Substitutions in an antibody Fv directed at a bacterial PqqD family protein

The target is a bacterial protein of the PqqD family, possibly a single domain of it, and the binder is an antibody Fv.

Target sequence: MAERTQPNKICRPREDLGIERIEDDLLILDKRNQKVHQLNTTASVIWANIIAGQETDGIVREIVETFDISPEVASQDVTRIVDEFCALGLLENPAEHSNH

Starting Fv: VH: EVKLHQSGAELVNPGASVKISCKAPGYTFHSRYMEWVKQRPGHGLEWIGEINTRDGDTNYNEKFKDKATFTADTSSNTAYMQLSSLTSDDSAVYYCAKGRFLYWGQGTTVTVSS VL: DIELTQSPSSMYASLGERVTITCKASQDIYSPMNWFQQKPGKSPKTLIYHLGFLMDGVPSRFSGSGSGQDYSLIISSLEFEDMGIYYCLQLFNGPLTFGGGTKLELK

Folding the sequences together gives this model.
Amino acid sequence: MAERTQPNKICRPREDLGIERIEDDLLILDKRNQKVHQLNTTASVIWANIIAGQETDGIVREIVETFDISPEVASQDVTRIVDEFCALGLLENPAEHSNH
Amino acid sequence: EVKLHQSGAELVNPGASVKISCKAPGYTFHSRYMEWVKQRPGHGLEWIGEINTRDGDTNYNEKFKDKATFTADTSSNTAYMQLSSLTSDDSAVYYCAKGRFLYWGQGTTVTVSS
Amino acid sequence: DIELTQSPSSMYASLGERVTITCKASQDIYSPMNWFQQKPGKSPKTLIYHLGFLMDGVPSRFSGSGSGQDYSLIISSLEFEDMGIYYCLQLFNGPLTFGGGTKLELK
Repeated sequence: MAERTQPNKICRPREDLGIERIEDDLLILDKRNQKVHQLNTTASVIWANIIAGQETDGIVREIVETFDISPEVASQDVTRIVDEFCALGLLENPAEHSNH
Repeated sequence: EVKLHQSGAELVNPGASVKISCKAPGYTFHSRYMEWVKQRPGHGLEWIGEINTRDGDTNYNEKFKDKATFTADTSSNTAYMQLSSLTSDDSAVYYCAKGRFLYWGQGTTVTVSS
Repeated sequence: DIELTQSPSSMYASLGERVTITCKASQDIYSPMNWFQQKPGKSPKTLIYHLGFLMDGVPSRFSGSGSGQDYSLIISSLEFEDMGIYYCLQLFNGPLTFGGGTKLELK
């Protein structure tokens, strides 16, 4: 069974989310699930770049350049935090939820 | 505090070239890009482009692709910008910046004599 | 190219006043956007990155806000040392572009 090459793109944020800023942190308001998520500085930067349509490599560059941490550490943090966004249901599934 | 040190002021003839240096501190940064900016008196700021000082990859503003050439020397933590075929429009203060513009050099004034 | 329009181009303000400087982008930029201050004859000094994160040593009277196309730098209570020219810079997409600047002078 041949596997398809998966895109390296990060799924889009859900469009029904509210975004507020409190000091240096973003708050994500998820009315559908009646939850509020407070993002620390790193997660806030990652979230903003996902909204901007950046892919994983672009986000890693941003974290490396902004926070002066190694690309290896930045990649691990980006992967972990994006996985957390997925687990929280904040990102759309790319194929199943597209409705034009 | 991160300080970027740029080479000194230049007075040059039209048609000549000039090479500006920007030295990062002697300790290692994970940040890999150096940005270059032009500021003319009474005019705004213009991004010239950037260089990845580890692998030499460059990204030029189209407006400057025939004017500026970036190089870097990783062993000395120094980036360079060469400006060619100088005209009076090239008279400006030039800045380097690092860390997504969190840190700026002190500026290098280039004056093209007429 | 993404055009940034700063307003006002210059202003006078008194010590203790709240100052608001705006930066409007020609398209959505979401982040990152930096704000920096430049004093006469000096190099730029970045104050705020990514819409509100303060550089170390920058007083808490400085804040940034905005989304989409509309962004603001706010000085909650103006101090004498805050005089200078303020610029916005979009880091969203190339070529990177700067606002035209806002000169802030003591009244």

The site includes two helical stretches of the target, roughly Thr41 to Ala52 and Arg61 to Phe67. The first is largely uncharged, while the second carries the acidic Glu62 and Glu65 and leads into a loop at Asp68. Nearby strands supply Arg21 and Leu26. Antibody residues are numbered sequentially along each chain, without a standard antibody scheme. All structures here are computer models, and every effect on binding is predicted from them rather than measured.

In the starting model, heavy-chain CDR-H1 lies along target Glu65 and the Asp68 loop. Heavy-chain Glu35 and Glu50 form salt bridges with target Arg61, and heavy-chain Arg100 forms one with target Glu62. The light chain covers the first helix and reaches target Arg21 and Asp24. Each candidate is made from, and compared with, the working design, meaning the best design up to that point.

1. Light-chain Tyr30→Val + His50→Arg sharply decreases predicted affinity. In the starting design, Tyr30 of CDR-L1 rests against target Ile51 and Ala52, while His50 of CDR-L2 touches target Val45 and hydrogen-bonds to target Glu62. The candidate cannot be placed reliably on the target, so its contacts are unknown. Valine offers less surface than tyrosine, and arginine may be too long for the histidine's space, but the two effects cannot be separated. The working design is unchanged.

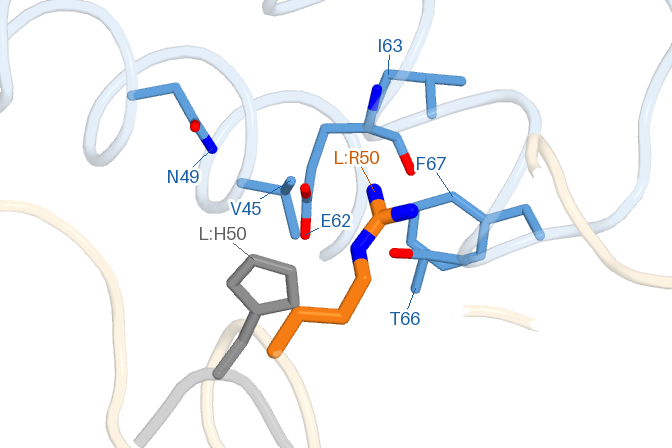
Light-chain His50→Arg is overlaid on the earlier pose near target Val45, Glu62 and Thr66, with the old side chain gray, the new one orange and target residues blue. Only one of the repeated predictions is pictured each time, with dashes for its possible hydrogen bonds; the description keeps to bonds found in a majority of the models.

2. With light-chain Ser31→Tyr, predicted affinity is essentially unchanged. The CDR-L1 serine only grazes target Ala48, whereas the tyrosine lies against target Val45 and Glu62 and hydrogen-bonds to Glu62 and Thr66. These added contacts bring no evident benefit, perhaps because burying polar groups costs about as much as the new bonds return. The substitution is not kept.

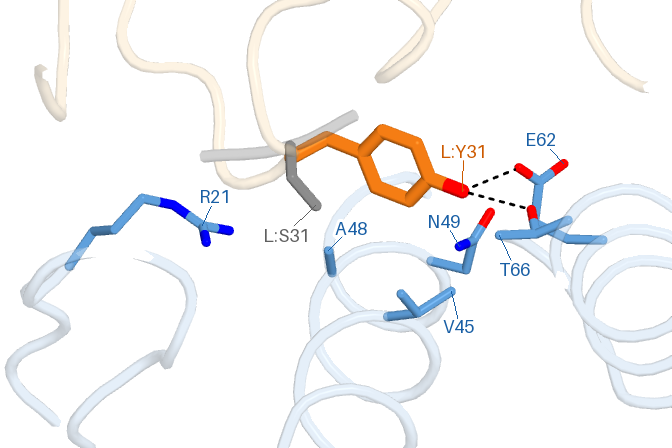
Light-chain Ser31→Tyr is shown near target Val45, Ala48, Glu62 and Thr66, with the old binder overlaid on the new pose.

3. Light-chain Pro32→His increases predicted affinity. Proline at this CDR-L1 position has no polar side-chain group and makes only a glancing contact with target Glu62. Histidine, which can donate or accept a hydrogen bond, forms one with target Asn49. Elsewhere, heavy-chain Arg32 gains a contact with target Pro71. The likely benefit is that a nearly idle position now supplies a polar partner to the first helix. This candidate becomes the working design.

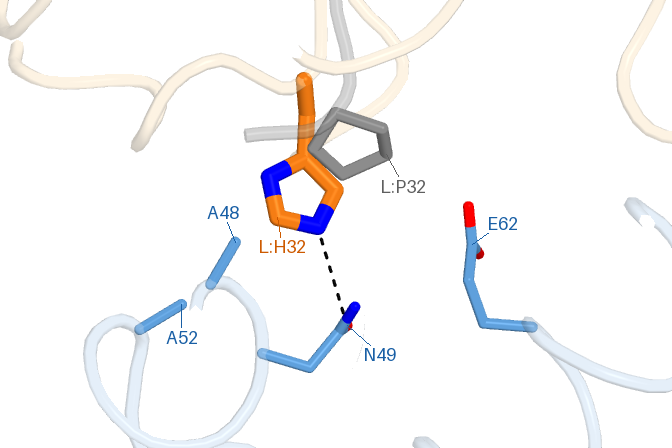
Light-chain Pro32→His is shown with target Ala48, Asn49, Ala52 and Glu62.

4. A large decrease in predicted affinity follows heavy-chain Arg32→Gln + light-chain Phe53→Gly. Arg32 in CDR-H1 makes a backbone hydrogen bond to target Glu65 and touches target Pro71, and Phe53 in CDR-L2 covers target Asp24, Thr41 and Ser44. No dependable model of the new complex emerges. The pair removes both a positive charge near an acidic surface and an entire aromatic ring, and either loss could be responsible. Both original residues stay.

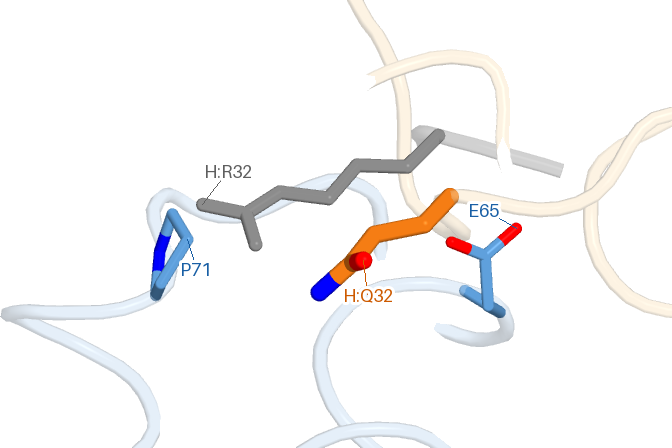
Heavy-chain Arg32→Gln is overlaid on the earlier pose beside target Glu65 and Pro71.

5. Predicted affinity increases with heavy-chain Gly99→Arg. The CDR-H3 glycine scarcely reaches target Glu65. Arginine extends along target Glu65, Phe67 and Asp68 and hydrogen-bonds to the backbone of Glu65 and Thr66. Carbonyl groups at the end of a helix often lack partners, so a long, positively charged donor plausibly suits this spot. Light-chain His32 also gains a hydrogen bond to target Glu62, and heavy-chain Arg100 no longer lies close to the like charge of target Arg61. Arg99 joins the working design.

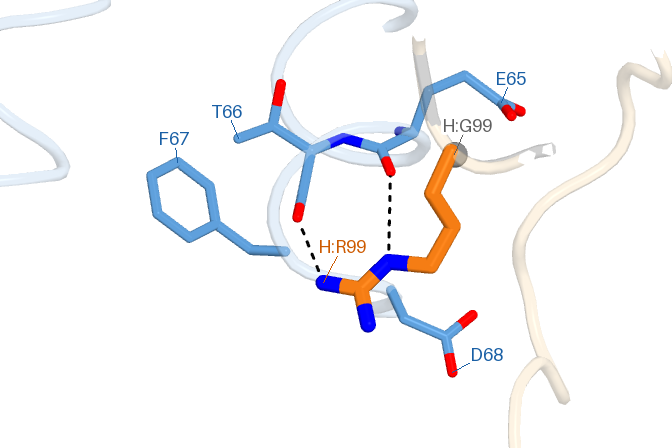
Heavy-chain Gly99→Arg is shown with target Glu65, Thr66, Phe67 and Asp68.

6. Heavy-chain Arg99→Asn decreases predicted affinity. The shorter, neutral asparagine keeps the hydrogen bond to the backbone of target Glu65 but loses the one to Thr66, along with the packing against Glu65, Phe67 and Asp68. Heavy-chain Arg100 is again close to target Arg61, and light-chain His32 gives up its bond to target Glu62 while settling against Asn49. Hydrogen-bonding ability alone thus seems insufficient here without arginine's reach or charge. Arg99 is retained.

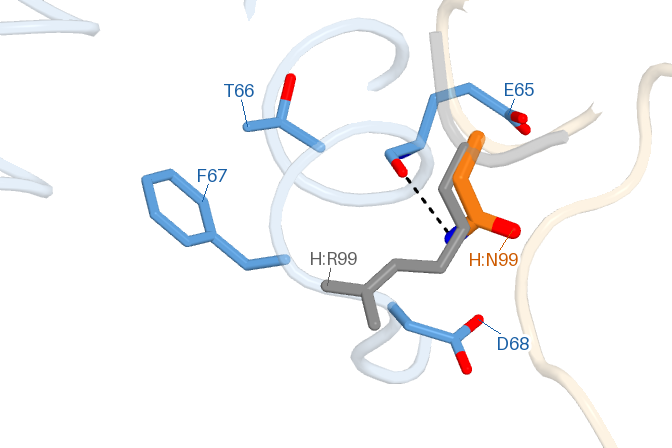
Heavy-chain Arg99→Asn is shown with target Glu65, Thr66, Phe67 and Asp68.

7. Light-chain Gly52→Pro leaves predicted affinity about where it was. The CDR-L2 glycine brushes target Arg21, and the proline ring makes fuller contact with it. The loop appears to tolerate the more rigid residue, but extra contact with a flexible arginine side chain may be worth little. The working design keeps glycine.

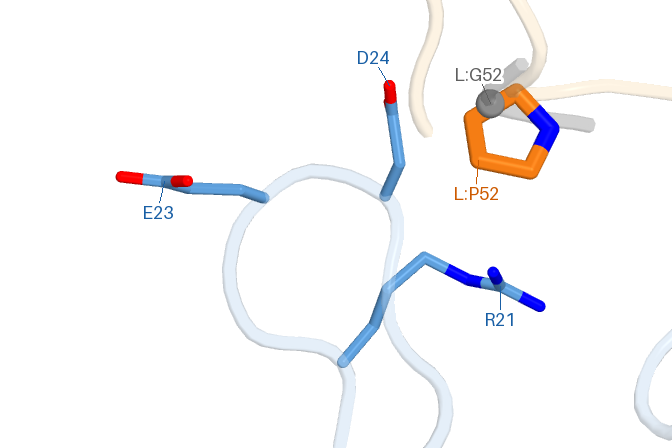
Light-chain Gly52→Pro is shown with target Arg21, Glu23 and Asp24.

8. When light-chain Tyr30→Val is made alone, predicted affinity decreases. Valine still touches target Ile51 and Ala52, but a short branched side chain probably covers this nonpolar patch less well than a ring. The effect also spreads: light-chain His32 and His50 both lose their hydrogen bonds to target Glu62, His32 leans against target Asn49, and heavy-chain Arg100 comes near target Arg61. The decrease is smaller than in candidate 1, which suggests that His50→Arg adds harm there, although the backgrounds differ. Tyr30 stays.

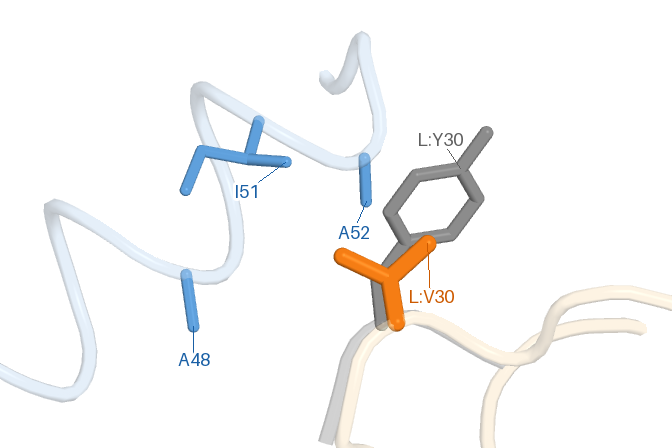
Light-chain Tyr30→Val is shown with target Ala48, Ile51 and Ala52.

9. Heavy-chain Ser31→Tyr causes predicted affinity to decrease steeply. This CDR-H1 serine hydrogen-bonds to target Glu65 and, through its backbone, to target Asp68. With tyrosine, the placement of the Fv becomes too uncertain to assign contacts. Both residues carry a hydroxyl, but tyrosine holds it far from the main chain on a bulky ring, which probably cannot fit where the loop approaches the target so closely. The candidate is set aside.

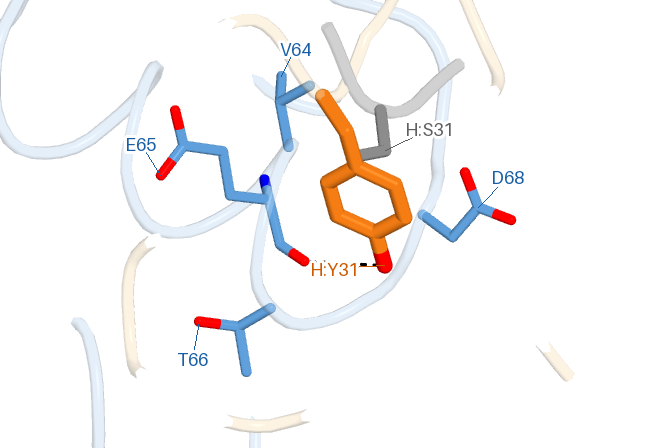
Heavy-chain Ser31→Tyr is shown with target Val64, Glu65, Thr66 and Asp68.

10. For heavy-chain Thr28→Arg + Arg99→Trp, the decrease in predicted affinity is large. Thr28 in CDR-H1 has only a marginal contact with target Asp68, while Arg99 bonds to the backbone of target Glu65 and Thr66. The candidate yields no trustworthy binding geometry. Tryptophan is rigid and uncharged and is unlikely to reproduce arginine's bonds, an explanation consistent with candidate 6, but Arg28 may also contribute. Neither substitution is carried forward.

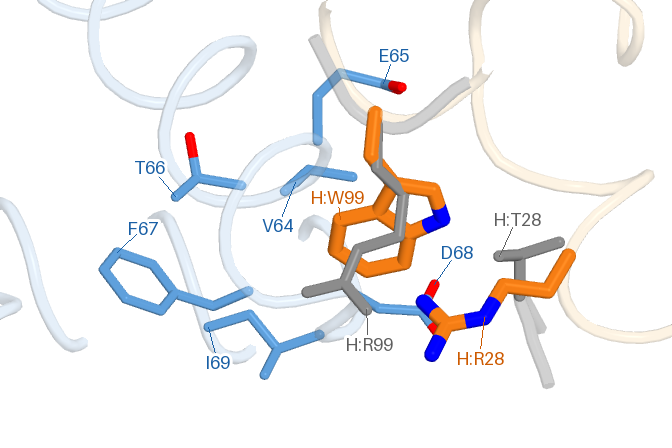
Heavy-chain Thr28→Arg + Arg99→Trp is overlaid on the earlier pose near target Glu65, Thr66, Phe67 and Asp68.

11. Light-chain Ser31→Tyr + Leu51→Ala increases predicted affinity. Ser31 has no consistent target contact in the working design, and the tyrosine now rests against target Leu26, a nonpolar partner different from those it finds in candidate 2. Position 51 in CDR-L2 only skims target Arg21, whether leucine or alanine. Its neighbor, light-chain His50, gains a backbone hydrogen bond to Arg21 and loses its bond to target Glu62. The smaller alanine may leave room for the ring or let the loop shift, but neither substitution is tested alone in this background, so the gain belongs to the pair. Both enter the working design.

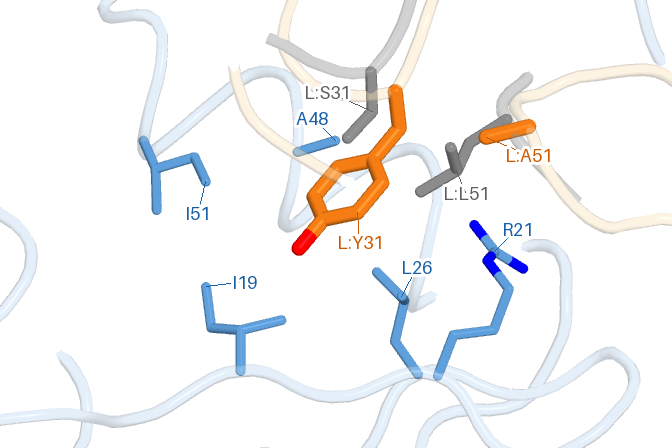
Light-chain Ser31→Tyr + Leu51→Ala is shown with target Ile19, Arg21, Leu26, Ala48 and Ile51.

12. Predicted affinity holds roughly steady after light-chain Tyr30→Phe. Phenylalanine lies against target Ile51 and Ala52 just as tyrosine does. Taken with the valine result, this suggests that the ring does the work and the hydroxyl is dispensable. With no clear advantage to the change, the working design keeps tyrosine.

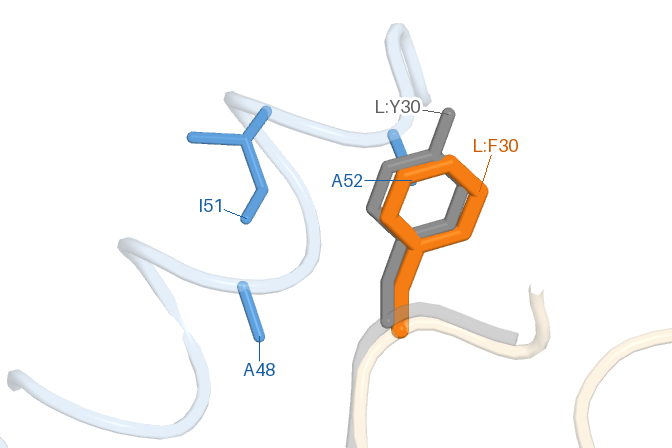
Light-chain Tyr30→Phe is shown with target Ala48, Ile51 and Ala52.

13. Heavy-chain Ser31→Lys greatly decreases predicted affinity. The serine's hydrogen bonds to target Glu65 and Asp68 disappear, and lysine makes only faint contact with target Val64 and Glu65. The adjacent heavy-chain His30 loses its backbone bond to Asp68 and its packing against target Asp68 and Ile69. A positive charge might seem suited to this acidic surface, but, as with tyrosine, the larger side chain apparently prevents CDR-H1 from seating. Ser31 is retained in the heavy chain.

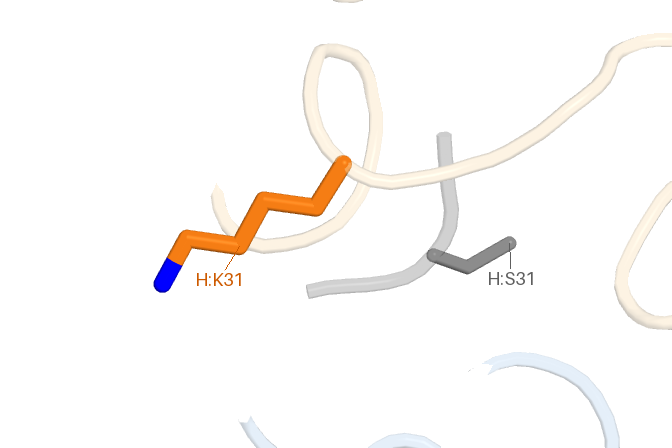
Heavy-chain Ser31→Lys is shown with the old binder overlaid on the new pose and no target residue near enough to be drawn.

14. With light-chain Tyr30→Arg, predicted affinity decreases markedly. Arginine still reaches target Ile51 and Ala52, and heavy-chain Ser31 gains some packing against target Glu65, so the contacts do not explain the loss. A reasonable inference is that a flexible, charged side chain is a poor replacement for a flat ring on a nonpolar patch. The candidate is not adopted.

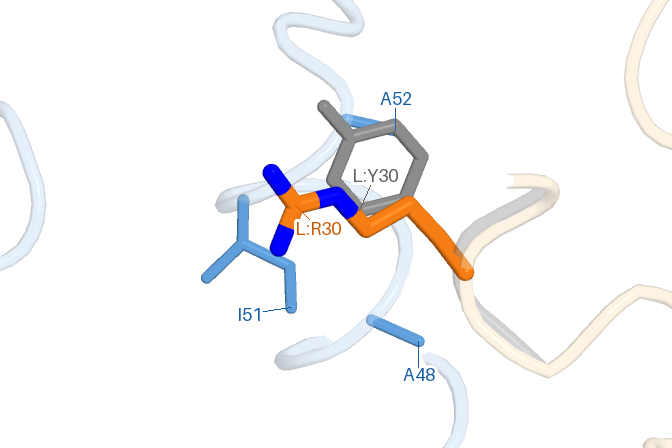
Light-chain Tyr30→Arg is shown with target Ala48, Ile51 and Ala52.

15. Heavy-chain His30→Ser makes no appreciable difference to predicted affinity. Serine preserves this CDR-H1 position's backbone hydrogen bond to target Asp68 and its contacts with Asp68 and Ile69, and it replaces packing against target Ser70 with a bond to that residue's backbone. Heavy-chain Phe29 gains contact with Asp68, while heavy-chain Arg99 loses its packing against target Glu65. These exchanges appear to balance, and the main chain may matter more here than the side chain. His30 stays.

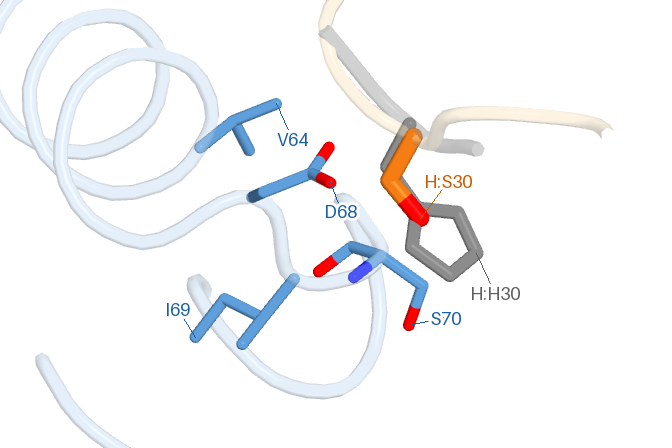
Heavy-chain His30→Ser is shown with target Val64, Asp68, Ile69 and Ser70.

The best design overall is candidate 11, which differs from the start by heavy-chain Gly99→Arg and light-chain Ser31→Tyr + Pro32→His + Leu51→Ala. Its predicted affinity is much higher than that of the starting Fv, and its interface is modelled with confidence.

Final Fv: VH: EVKLHQSGAELVNPGASVKISCKAPGYTFHSRYMEWVKQRPGHGLEWIGEINTRDGDTNYNEKFKDKATFTADTSSNTAYMQLSSLTSDDSAVYYCAKRRFLYWGQGTTVTVSS VL: DIELTQSPSSMYASLGERVTITCKASQDIYYHMNWFQQKPGKSPKTLIYHAGFLMDGVPSRFSGSGSGQDYSLIISSLEFEDMGIYYCLQLFNGPLTFGGGTKLELK

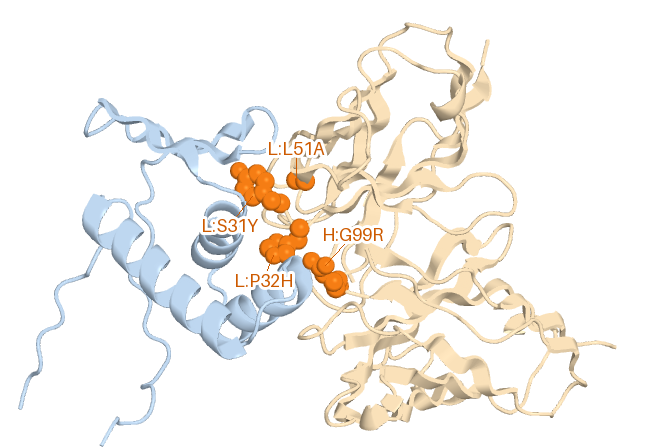
The whole final complex is shown with the target pale blue, the binder pale orange and the side chains that differ from the start as orange spheres.

For this target, the predictions favor a heavy chain that closely follows the stretch from target Glu65 to Asp68. Heavy-chain residues 29 to 33 hold it largely through backbone hydrogen bonds, with a small serine preferred at position 31 and either histidine or serine accepted at 30. Heavy-chain position 99 does best with arginine, a long donor that reaches the backbone at the helix end. The salt bridges from heavy-chain Glu50 to target Arg61 and from heavy-chain Arg100 to target Glu62 persist, though neither is tested by substitution.

In the light chain, the predictions favor an aromatic ring at position 30 over target Ile51 and Ala52, histidine at 32 bonding to target Asn49 and Glu62, and tyrosine at 31 against target Leu26 in combination with alanine at 51. They disfavor bulky or long side chains at heavy-chain 31, asparagine in place of heavy-chain Arg99, and valine or arginine at light-chain 30. Light-chain His50 and Phe53 and heavy-chain Thr28 and Arg32 are prudently left alone, although each is changed only as part of a pair.